# Designing a minibinder against a DUF3024 domain-containing protein

The target is a DUF3024 domain-containing protein from Vibrio; the sequence here may be one domain of it.

Target sequence: MGLVSLLQKQIESRARAICEQRNRSLPAELGKATYEVTDNGVLFIKQHFLLDSTHCDYMLPVAKVQWDDERSAWLLSMPDESKEERWLPYPYLAQSHDLTAIMREVDKDPKSVFWDD

Starting design, a 66-residue minibinder and the first template: SEEMIERILETVKDEFAELSKGETNENLKYVIFLALVNDKFPEEIVESFSEAEKREMFRRVKELVS

The two are predicted to dock like this:
């Protein structure tokens, strides 16, 4: 298996596990975790249900993981609450060579900045 | 444990040699090493090692393939 395929497998597998674990822990009425695989990483999304737990009314991105060729590292970003569609580096672990470290930070959310729960 | 470290290195050394062949960027080689370890071993095992321990394992796998 080539390096790109290996990293893509890991990105999706880890993102799926994070979202599945969180969805087991929370009622769908409070929001559901999902993700979107991008060209260079993954975007974590919280789906919100305003009327019932089966119809998603809107989606908010909550964390972004991107590969940076120049640094040979993964970058972790959080939404800028003051500006729509703007991303800020996550100050407690803005980058790492270890994708697993980045994904665990999103999963555990020890600073409560991604998932708002 | 040293036994688990030796198992990790033995498990990944051949693929590490292949994927890092001709690569001179040490940061990218470390990314390759970590990706292989995370592919072959459960998260619970890999996360039990500190950054310093992972760096030492990386140094050792480079010795094994040199």
């Amino acid at each position: 298996m080539g390096l790109v395929s290996l990293l893509q497998k890991q990105i999706e597998s880890r993102a799926r596990a994070i979202c599945e674990q969180r969805n087991r822990s929370l009622p769908a009425e409070l929001g559901k975790a999902t993700y979107e695989v991008t060209d260079n990483g993954v975007l974590f999304i919280k789906q919100h249900f305003l009327l019932d737990s089966t119809h998603c009314d809107y989606m908010l991105p909550v964390a972004k993981v991107q590969w940076d060729d120049e640094r040979s590292a993964w970058l972790l970003s959080m939404p800028d609450e003051s500006k729509e569609e703007r991303w800020l580096p996550y100050p407690y672990l803005a980058q790492s060579h270890d994708l697993t470290a980045i994904m665990r930070e999103v999963d555990k959310d020890p600073k409560s900045v991604f998932w708002d729960d | 444990s040293e036994e688990m470290i030796e198992r990790i290195l033995e498990t990944v050394k051949d693929e590490f040699a292949e994927l890092s062949k001709g690569e001179t960027n040490e940061n990218l080689k470390y990314v390759i090493f970590l990706a292989l370890v995370n592919d072959k071993f459960p998260e619970e095992i890999v996360e039990s090692f500190s950054e310093a321990e992972k760096r030492e394992m990386f140094r050792r796998v480079k010795e094994l393939v040199s």

Nobody has measured binding here: the structures and the effects of every replacement are computed by a structure prediction model.

## The helix 2 face and its neighbors

What happens when two binder residues on helix 2 change together, I32R and L36V?

Prediction: this mutant comes out behind the template, so the template stays. In the template, I32 rests against the target's L3 and L36 against its L6. R32 still lies on L3, but V36 only grazes L6, and the hydrogen bond between the binder's N38 and the target's D98 disappears. A charged side chain on a greasy leucine, plus a smaller one beside L6, probably suits this patch less well. The pair can't be separated.

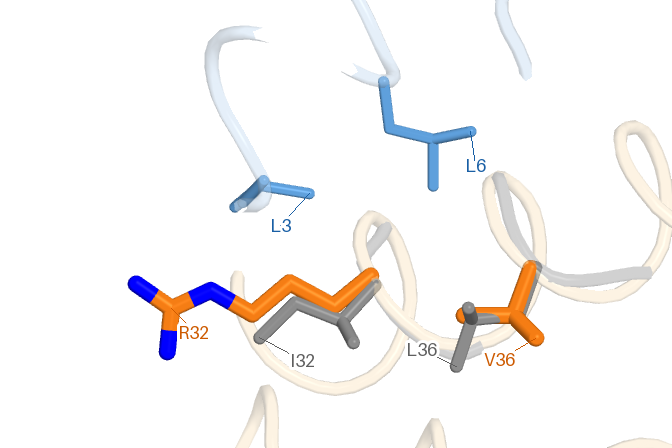
Close-up of I32R and L36V with target residues L3 and L6; the old side chains are gray, the new ones orange and the target's residues blue. Only one of the repeated predictions is pictured each time, with dashes for its possible hydrogen bonds; only those that persist from model to model count as bonds in the text.

What if four mild replacements go in at once: D14E on helix 1, A35T and D39E on helix 2, and E43D on helix 3?

Prediction: the mutant comes out level with the template, which is kept. E14, like D14, has no lasting contact with the target. T35 still touches L6, adds L7, and keeps its backbone hydrogen bond to Q10. E39 holds both the L6 contact and the salt bridge with K9. D43 keeps its salt bridge with R14 but gives up the one with R104. Each replacement stays close in size or charge to the original, which plausibly explains the small net effect.

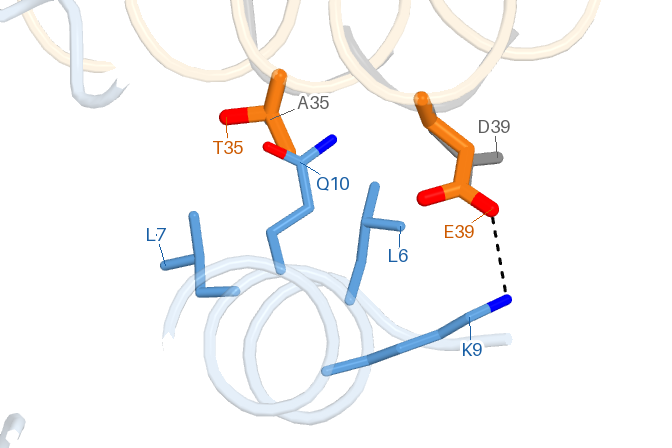
Close-up of A35T and D39E with target residues L6, L7, K9 and Q10.

Can the lysine on helix 4 become an aromatic, K54F?

Prediction: it comes out far behind, and the template is unchanged. K54 forms a salt bridge with the target's D98, whereas F54 finds no lasting partner. A large, greasy ring is probably a poor neighbor for an acid, and it can't replace the lysine's charge.

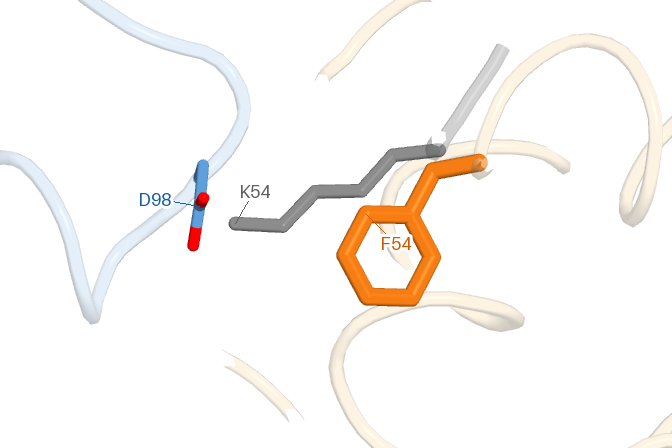
Close-up of K54F with target residue D98.

How does helix 2 take four replacements together: Y30L, L34N, A35N and D39S?

Prediction: this mutant comes out far behind, and the template carries on. In the template, Y30 lies on H97, L34 on H97 and D98, and A35 on L6 with a backbone hydrogen bond to Q10, while D39 touches L6 and pairs with K9. The model can't place the mutant reliably on the target, so its new contacts can't be read. The set removes an aromatic ring, two apolar side chains and a charge, any of which might matter; no single replacement can be blamed.

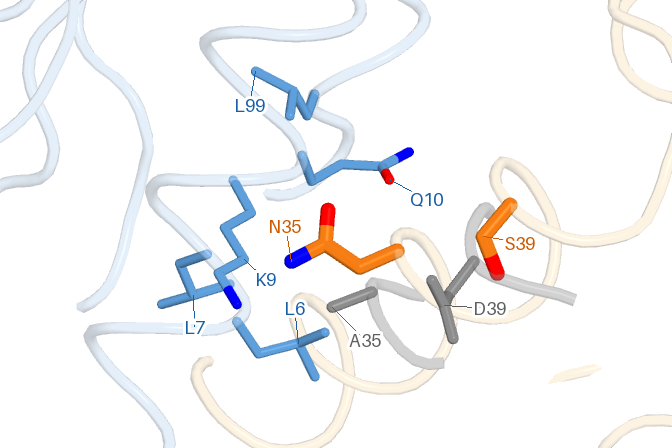
Close-up of A35N and D39S with target residues L6, L7, K9, Q10 and L99.

## Position 19 on helix 1 and position 39 on helix 2

Does a bigger apolar side chain help at the helix 1 edge, L19F?

Prediction: the mutant comes out behind, so L19 stays in the template. L19 touches only G2 of the target, while F19 spreads over M1, G2, L3 and L6. More contact would seem helpful, yet the ranking falls. The contacts don't explain why.

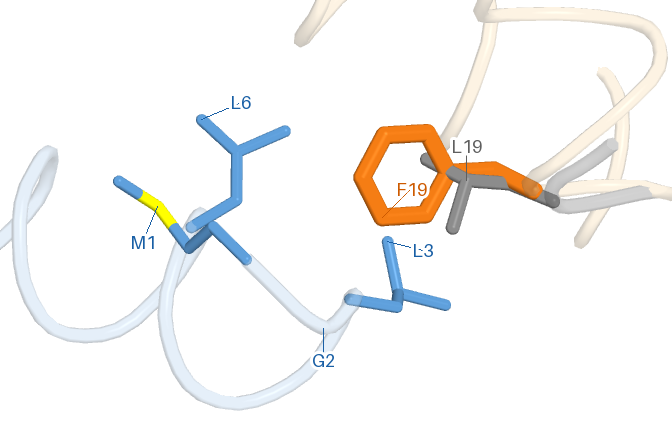
Close-up of L19F with target residues M1, G2, L3 and L6.

What does D39 contribute through its charge? Consider D39Q, which is polar but neutral.

Prediction: D39Q comes out behind the template, which remains in use. Q39 still lies on L6 but loses the salt bridge with K9. Nearby, the binder's N38 trades its hydrogen bond with D98 for one with R14, and the binder's E51 ends up close to D98, an acid near an acid. The lost charge pair and this new repulsion may both contribute.

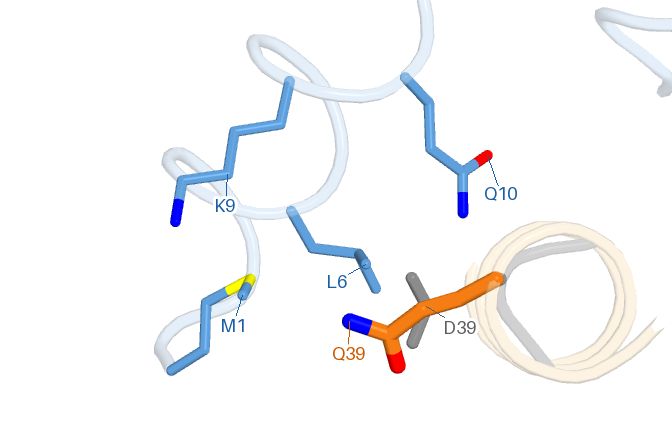
Close-up of D39Q with target residues M1, L6, K9 and Q10.

And if the same residue becomes smaller as well as neutral, D39T?

Prediction: D39T comes out level, and the template doesn't change. T39 only grazes L6 and Q10, the K9 salt bridge is gone, and so is A35's backbone hydrogen bond to Q10. In return, the binder's L28 reaches L3. That apolar contact may offset some of the losses. Losing the K9 pairing therefore doesn't by itself guarantee a lower ranking.

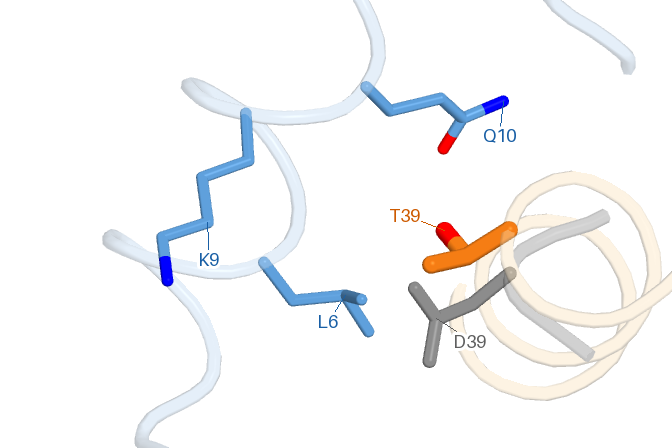
Close-up of D39T with target residues L6, K9 and Q10.

## The middle of helix 2 and the facing side of helix 3

Is there room for a tyrosine on helix 2, in the double mutant A35T and N38Y?

Prediction: it comes out far behind, leaving the template as it was. A35 sits on L6 with its backbone bonded to Q10, and N38 hydrogen-bonds with D98 and T100. The mutant has no dependable modelled pose. Since A35T also occurs in the mutant that drew level, the bulky Y38 is the likelier problem, though it isn't tested alone.

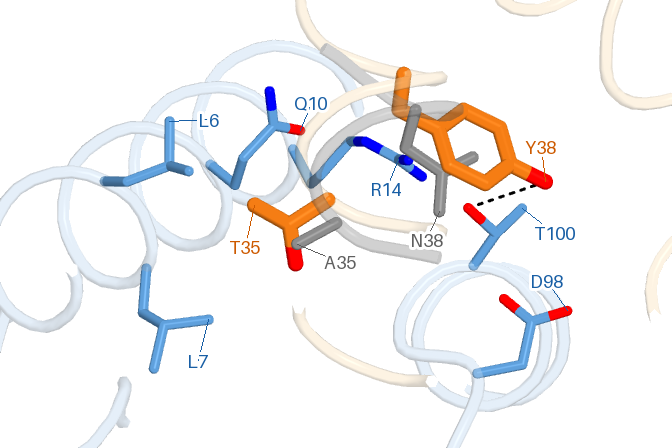
Close-up of N38Y and A35T with target residues L6, L7, Q10, R14, D98 and T100.

What if helices 2 and 3 both turn more polar and less charged, with A35Q, N38H, E43Q and E47Q?

Prediction: this mutant comes out far behind, and the template is retained. Here E43 pairs with R14 and R104, and E47 pairs with R104 while touching T100. Glutamine can't form those salt bridges, and Q35 is much larger than the alanine that rests on L6. Either could hurt, but the mutant's placement is too uncertain to show which, and the four replacements stay entangled.

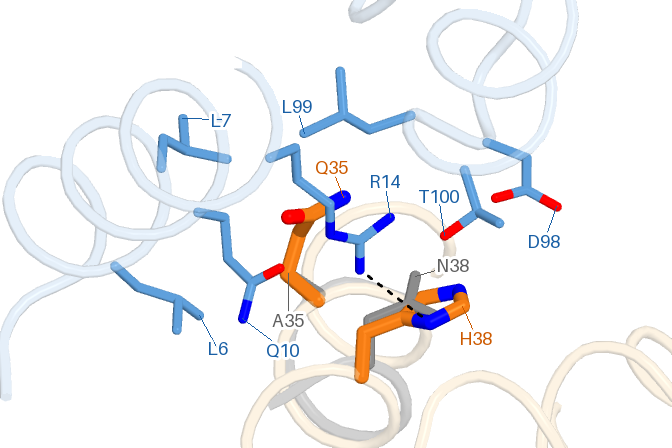
Close-up of N38H and A35Q with target residues L6, L7, Q10, R14, D98, L99 and T100.

Would a larger aromatic at position 28 of helix 2 be an improvement, L28W?

Prediction: L28W comes out behind, so the leucine stays. L28 lies on the target's W67; W28 keeps that contact and adds M1 and L7. The binder's N38 now touches T100 and its R55 hydrogen-bonds with H97, but L19 comes away from G2. Tryptophan's bulk may disturb the neighboring fit, although the gains and losses don't settle it.

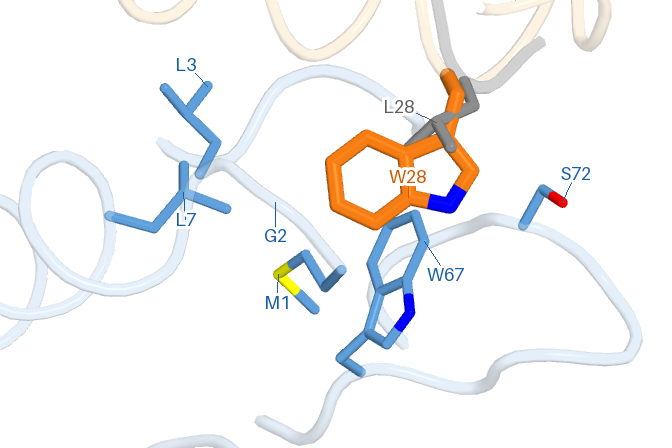
Close-up of L28W with target residues M1, G2, L3, L7, W67 and S72.

How do two adjacent helix 2 residues respond to A35D and L36Y?

Prediction: the mutant comes out far behind, with no change to the template. Both original side chains rest on the target's L6. The replacements bring a charge and a bulky ring to that small apolar contact, a plausible mismatch. No trustworthy pose emerges, and the two effects can't be told apart.

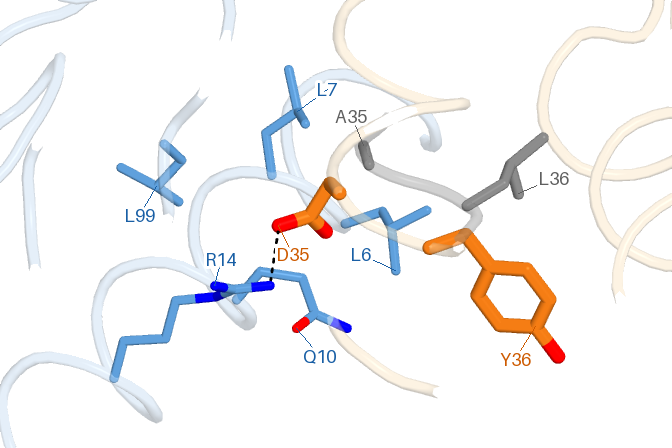
Close-up of A35D and L36Y with target residues L6, L7, Q10, R14 and L99.

## The loop before helix 4, and the edges of the interface

What follows from S50D in the loop and K54N on helix 4?

Prediction: this mutant comes out ahead and becomes the new template, carrying D50 and N54. Neither S50 nor D50 has a lasting target contact, and N54 only brushes D98 where K54 had a salt bridge. Elsewhere, L28 reaches L3 and N38 moves to Q10, giving up its hydrogen bonds with D98 and T100, while A35 loses its backbone bond to Q10. The contacts don't clearly account for the gain, and the two replacements aren't separated.

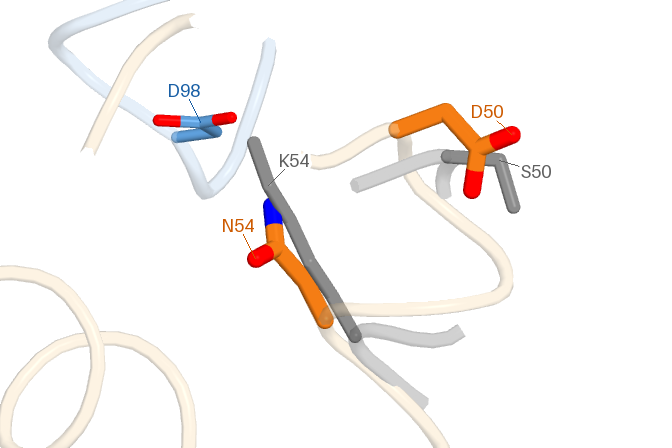
Close-up of K54N and S50D with target residue D98.

On this template, can the helix 1 edge become polar, L19Q?

Prediction: L19Q comes out far behind, and the template keeps L19. The leucine rests on G2, and the mutant isn't confidently placed. With only this residue changed, the drop belongs to the replacement. Putting a polar amide where an apolar side chain sits is the likely reason.

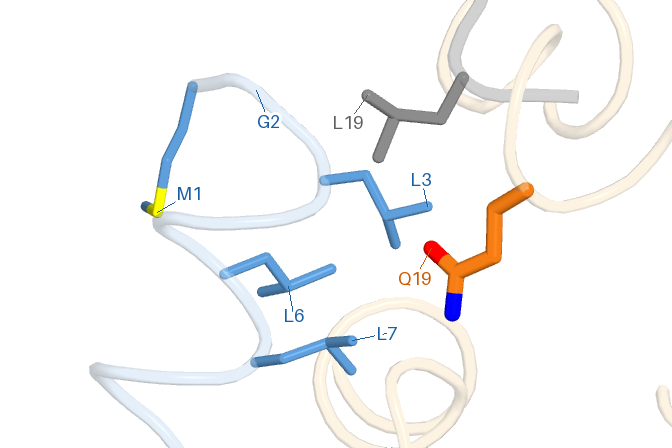
Close-up of L19Q, laid onto the earlier design's pose, with target residues M1, G2, L3, L6 and L7.

What about the residues near H97, with N27F at the start of helix 2 and R55N on helix 4?

Prediction: the pair comes out far behind, so neither is carried forward. N27 lies against the target's H97 and R55 just brushes it. The model gives no reliable arrangement for the mutant. A greasy ring at 27 may fit poorly in this polar corner, but the loss of R55 could matter too.

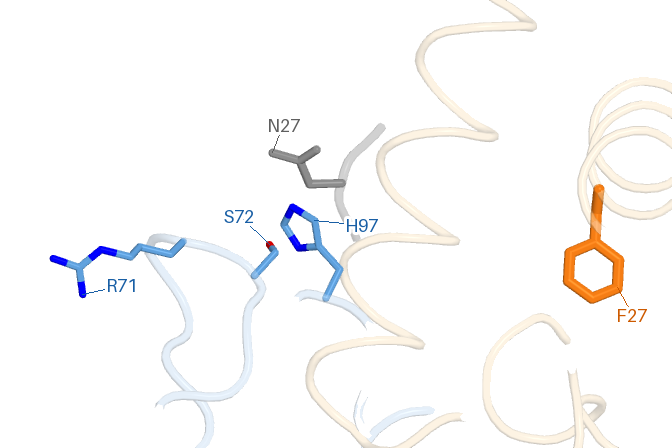
Close-up of N27F, laid onto the earlier design's pose, with target residues R71, S72 and H97.

## Around R14, from helix 2 to helix 3

What happens when L19T on helix 1 joins L28S, L34K and N38W on helix 2?

Prediction: it comes out far behind, and the template holds. Its L19 touches G2, L28 covers L3 and W67, L34 lies on D98, and N38 hydrogen-bonds with Q10 and R14. The mutant's pose is too uncertain to interpret. Three apolar side chains become polar or charged, and a small polar one becomes a large aromatic, so several causes are possible.

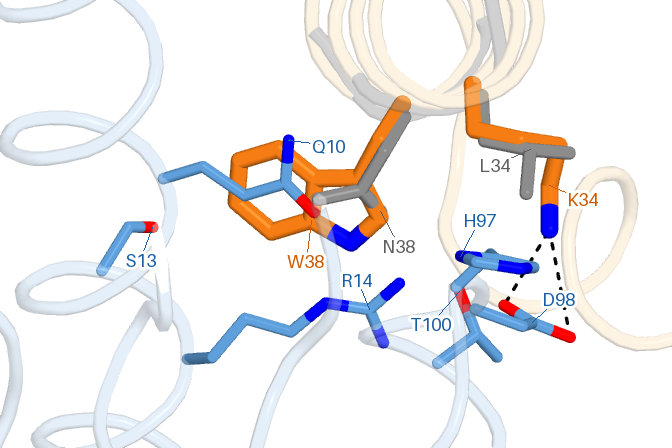
Close-up of N38W and L34K with target residues Q10, S13, R14, H97, D98 and T100.

Does helix 3 need its acid opposite R14? Try E43L.

Prediction: E43L comes out ahead and becomes the template, so L43 is carried forward. E43 forms a salt bridge with the target's R14, while L43 merely skims that residue. A lost charge pair would normally count against a design, so the contacts don't explain this gain. They do show that the salt bridge is dispensable in the model.

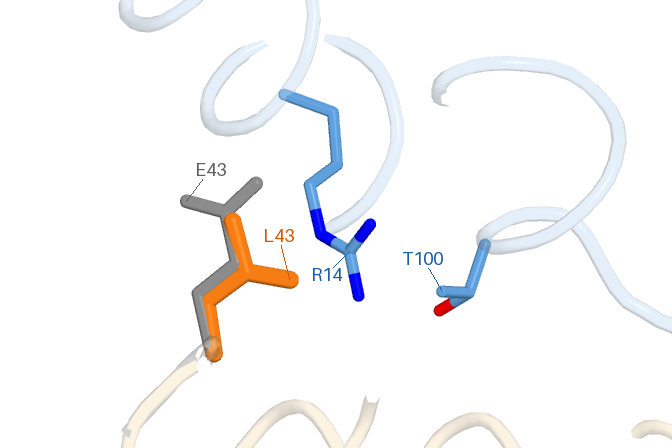
Close-up of E43L with target residues R14 and T100.

Can helix 2 accept a larger apolar residue and a smaller polar one, I32F with N38S?

Prediction: the mutant comes out level, and the template stays put. F32 remains on L3, as I32 was. S38 only skims Q10 and T100, without the hydrogen bond that N38 makes with R14. Both replacements keep the original polarity, which may be why the pair is tolerated.

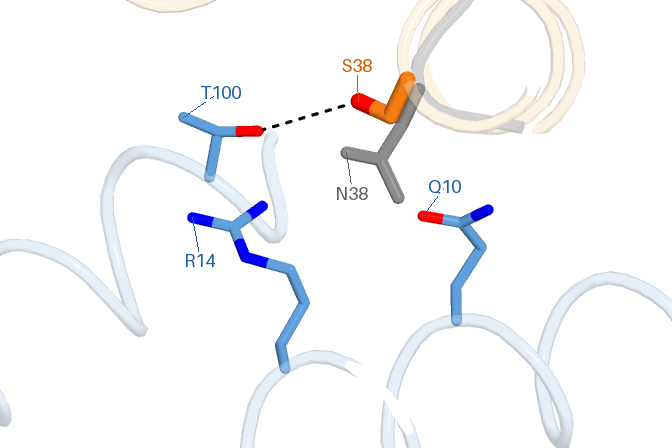
Close-up of N38S with target residues Q10, R14 and T100.

## Helices 1, 2 and 4 together

What is the combined effect of F16Y on helix 1, N27D and D39E on helix 2, and N54K on helix 4?

Prediction: this mutant comes out ahead and becomes the template with all four replacements. Y16, like F16, has no lasting target contact. D27 stays on H97, and E39 keeps both L6 and the K9 salt bridge. K54 restores the salt bridge with D98. V31 now reaches L7, A35's backbone again bonds to Q10, and N38 adds a hydrogen bond with T100, though L19 leaves G2 and L36 leaves L6. The recovered charge pair may help, but no one replacement earns the credit.

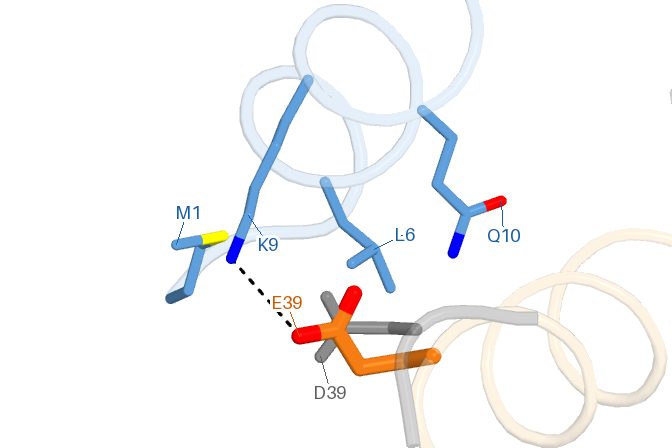
Close-up of D39E with target residues M1, L6, K9 and Q10.

## The complete interface

This last template is the overall best, and it comes out far ahead of the starting design in the prediction. It differs from the start by F16Y, N27D, D39E, E43L and S50D; position 54 is lysine again.

Final design: SEEMIERILETVKDEYAELSKGETNEDLKYVIFLALVNEKFPLEIVESFDEAEKREMFRRVKELVS

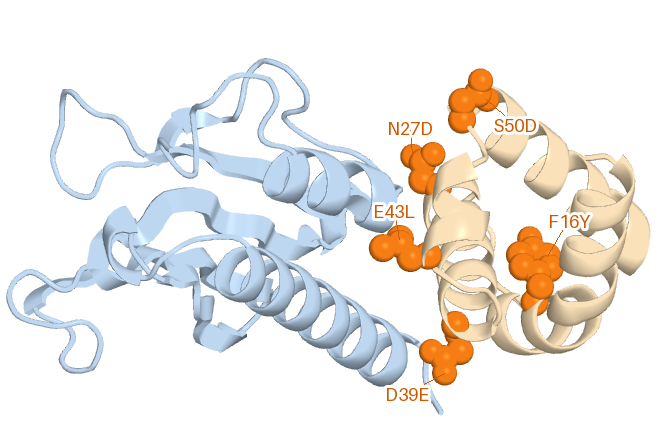
The whole final complex, with the target pale blue, the binder pale orange, and the side chains that differ from the start shown as orange spheres.

## What this target wants from a binder

The predictions favor a helix 2 that carries most of the interface. Its apolar side chains, L28, V31, I32 and A35, cover the target's L3, L6, L7 and W67, while Y30 and D27 meet H97 and L34 lies on D98. Leucine is the best choice seen at 28, since tryptophan alone falls behind. Position 32 looks suited to an apolar residue: phenylalanine is tolerated in a pair, while arginine belongs to a pair that falls behind. Position 35 seems to want something small. Threonine appears in a level mutant, but asparagine, glutamine and aspartate occur only in mutants that fall far behind, always with other replacements.

Position 38 favors a small polar residue that can reach Q10, R14 or T100. Asparagine serves well and serine is tolerated in a pair, while tyrosine, histidine and tryptophan all sit in failing combinations. At 39, an acid that pairs with K9 is a sound choice, though not a strict need: glutamine falls behind, yet threonine draws level.

Around the edges, leucine at 19 is worth keeping, even though its contact with G2 is absent from the final model; phenylalanine falls behind and glutamine far behind. Lysine at 54 can pair with D98, and phenylalanine there is a clear choice to avoid. Asparagine at 54 appears in a mutant that moves ahead, so the salt bridge isn't essential. At 43, leucine outranks glutamate, a reminder that a visible salt bridge isn't always worth preserving.

The broad advice is to keep the helix 2 surface apolar and closely sized, place small polar or charged groups where the target offers matching partners, and be wary of bulky rings. More contact doesn't ensure a better prediction, and some gains, such as those involving positions 43 and 50, remain unexplained by contacts.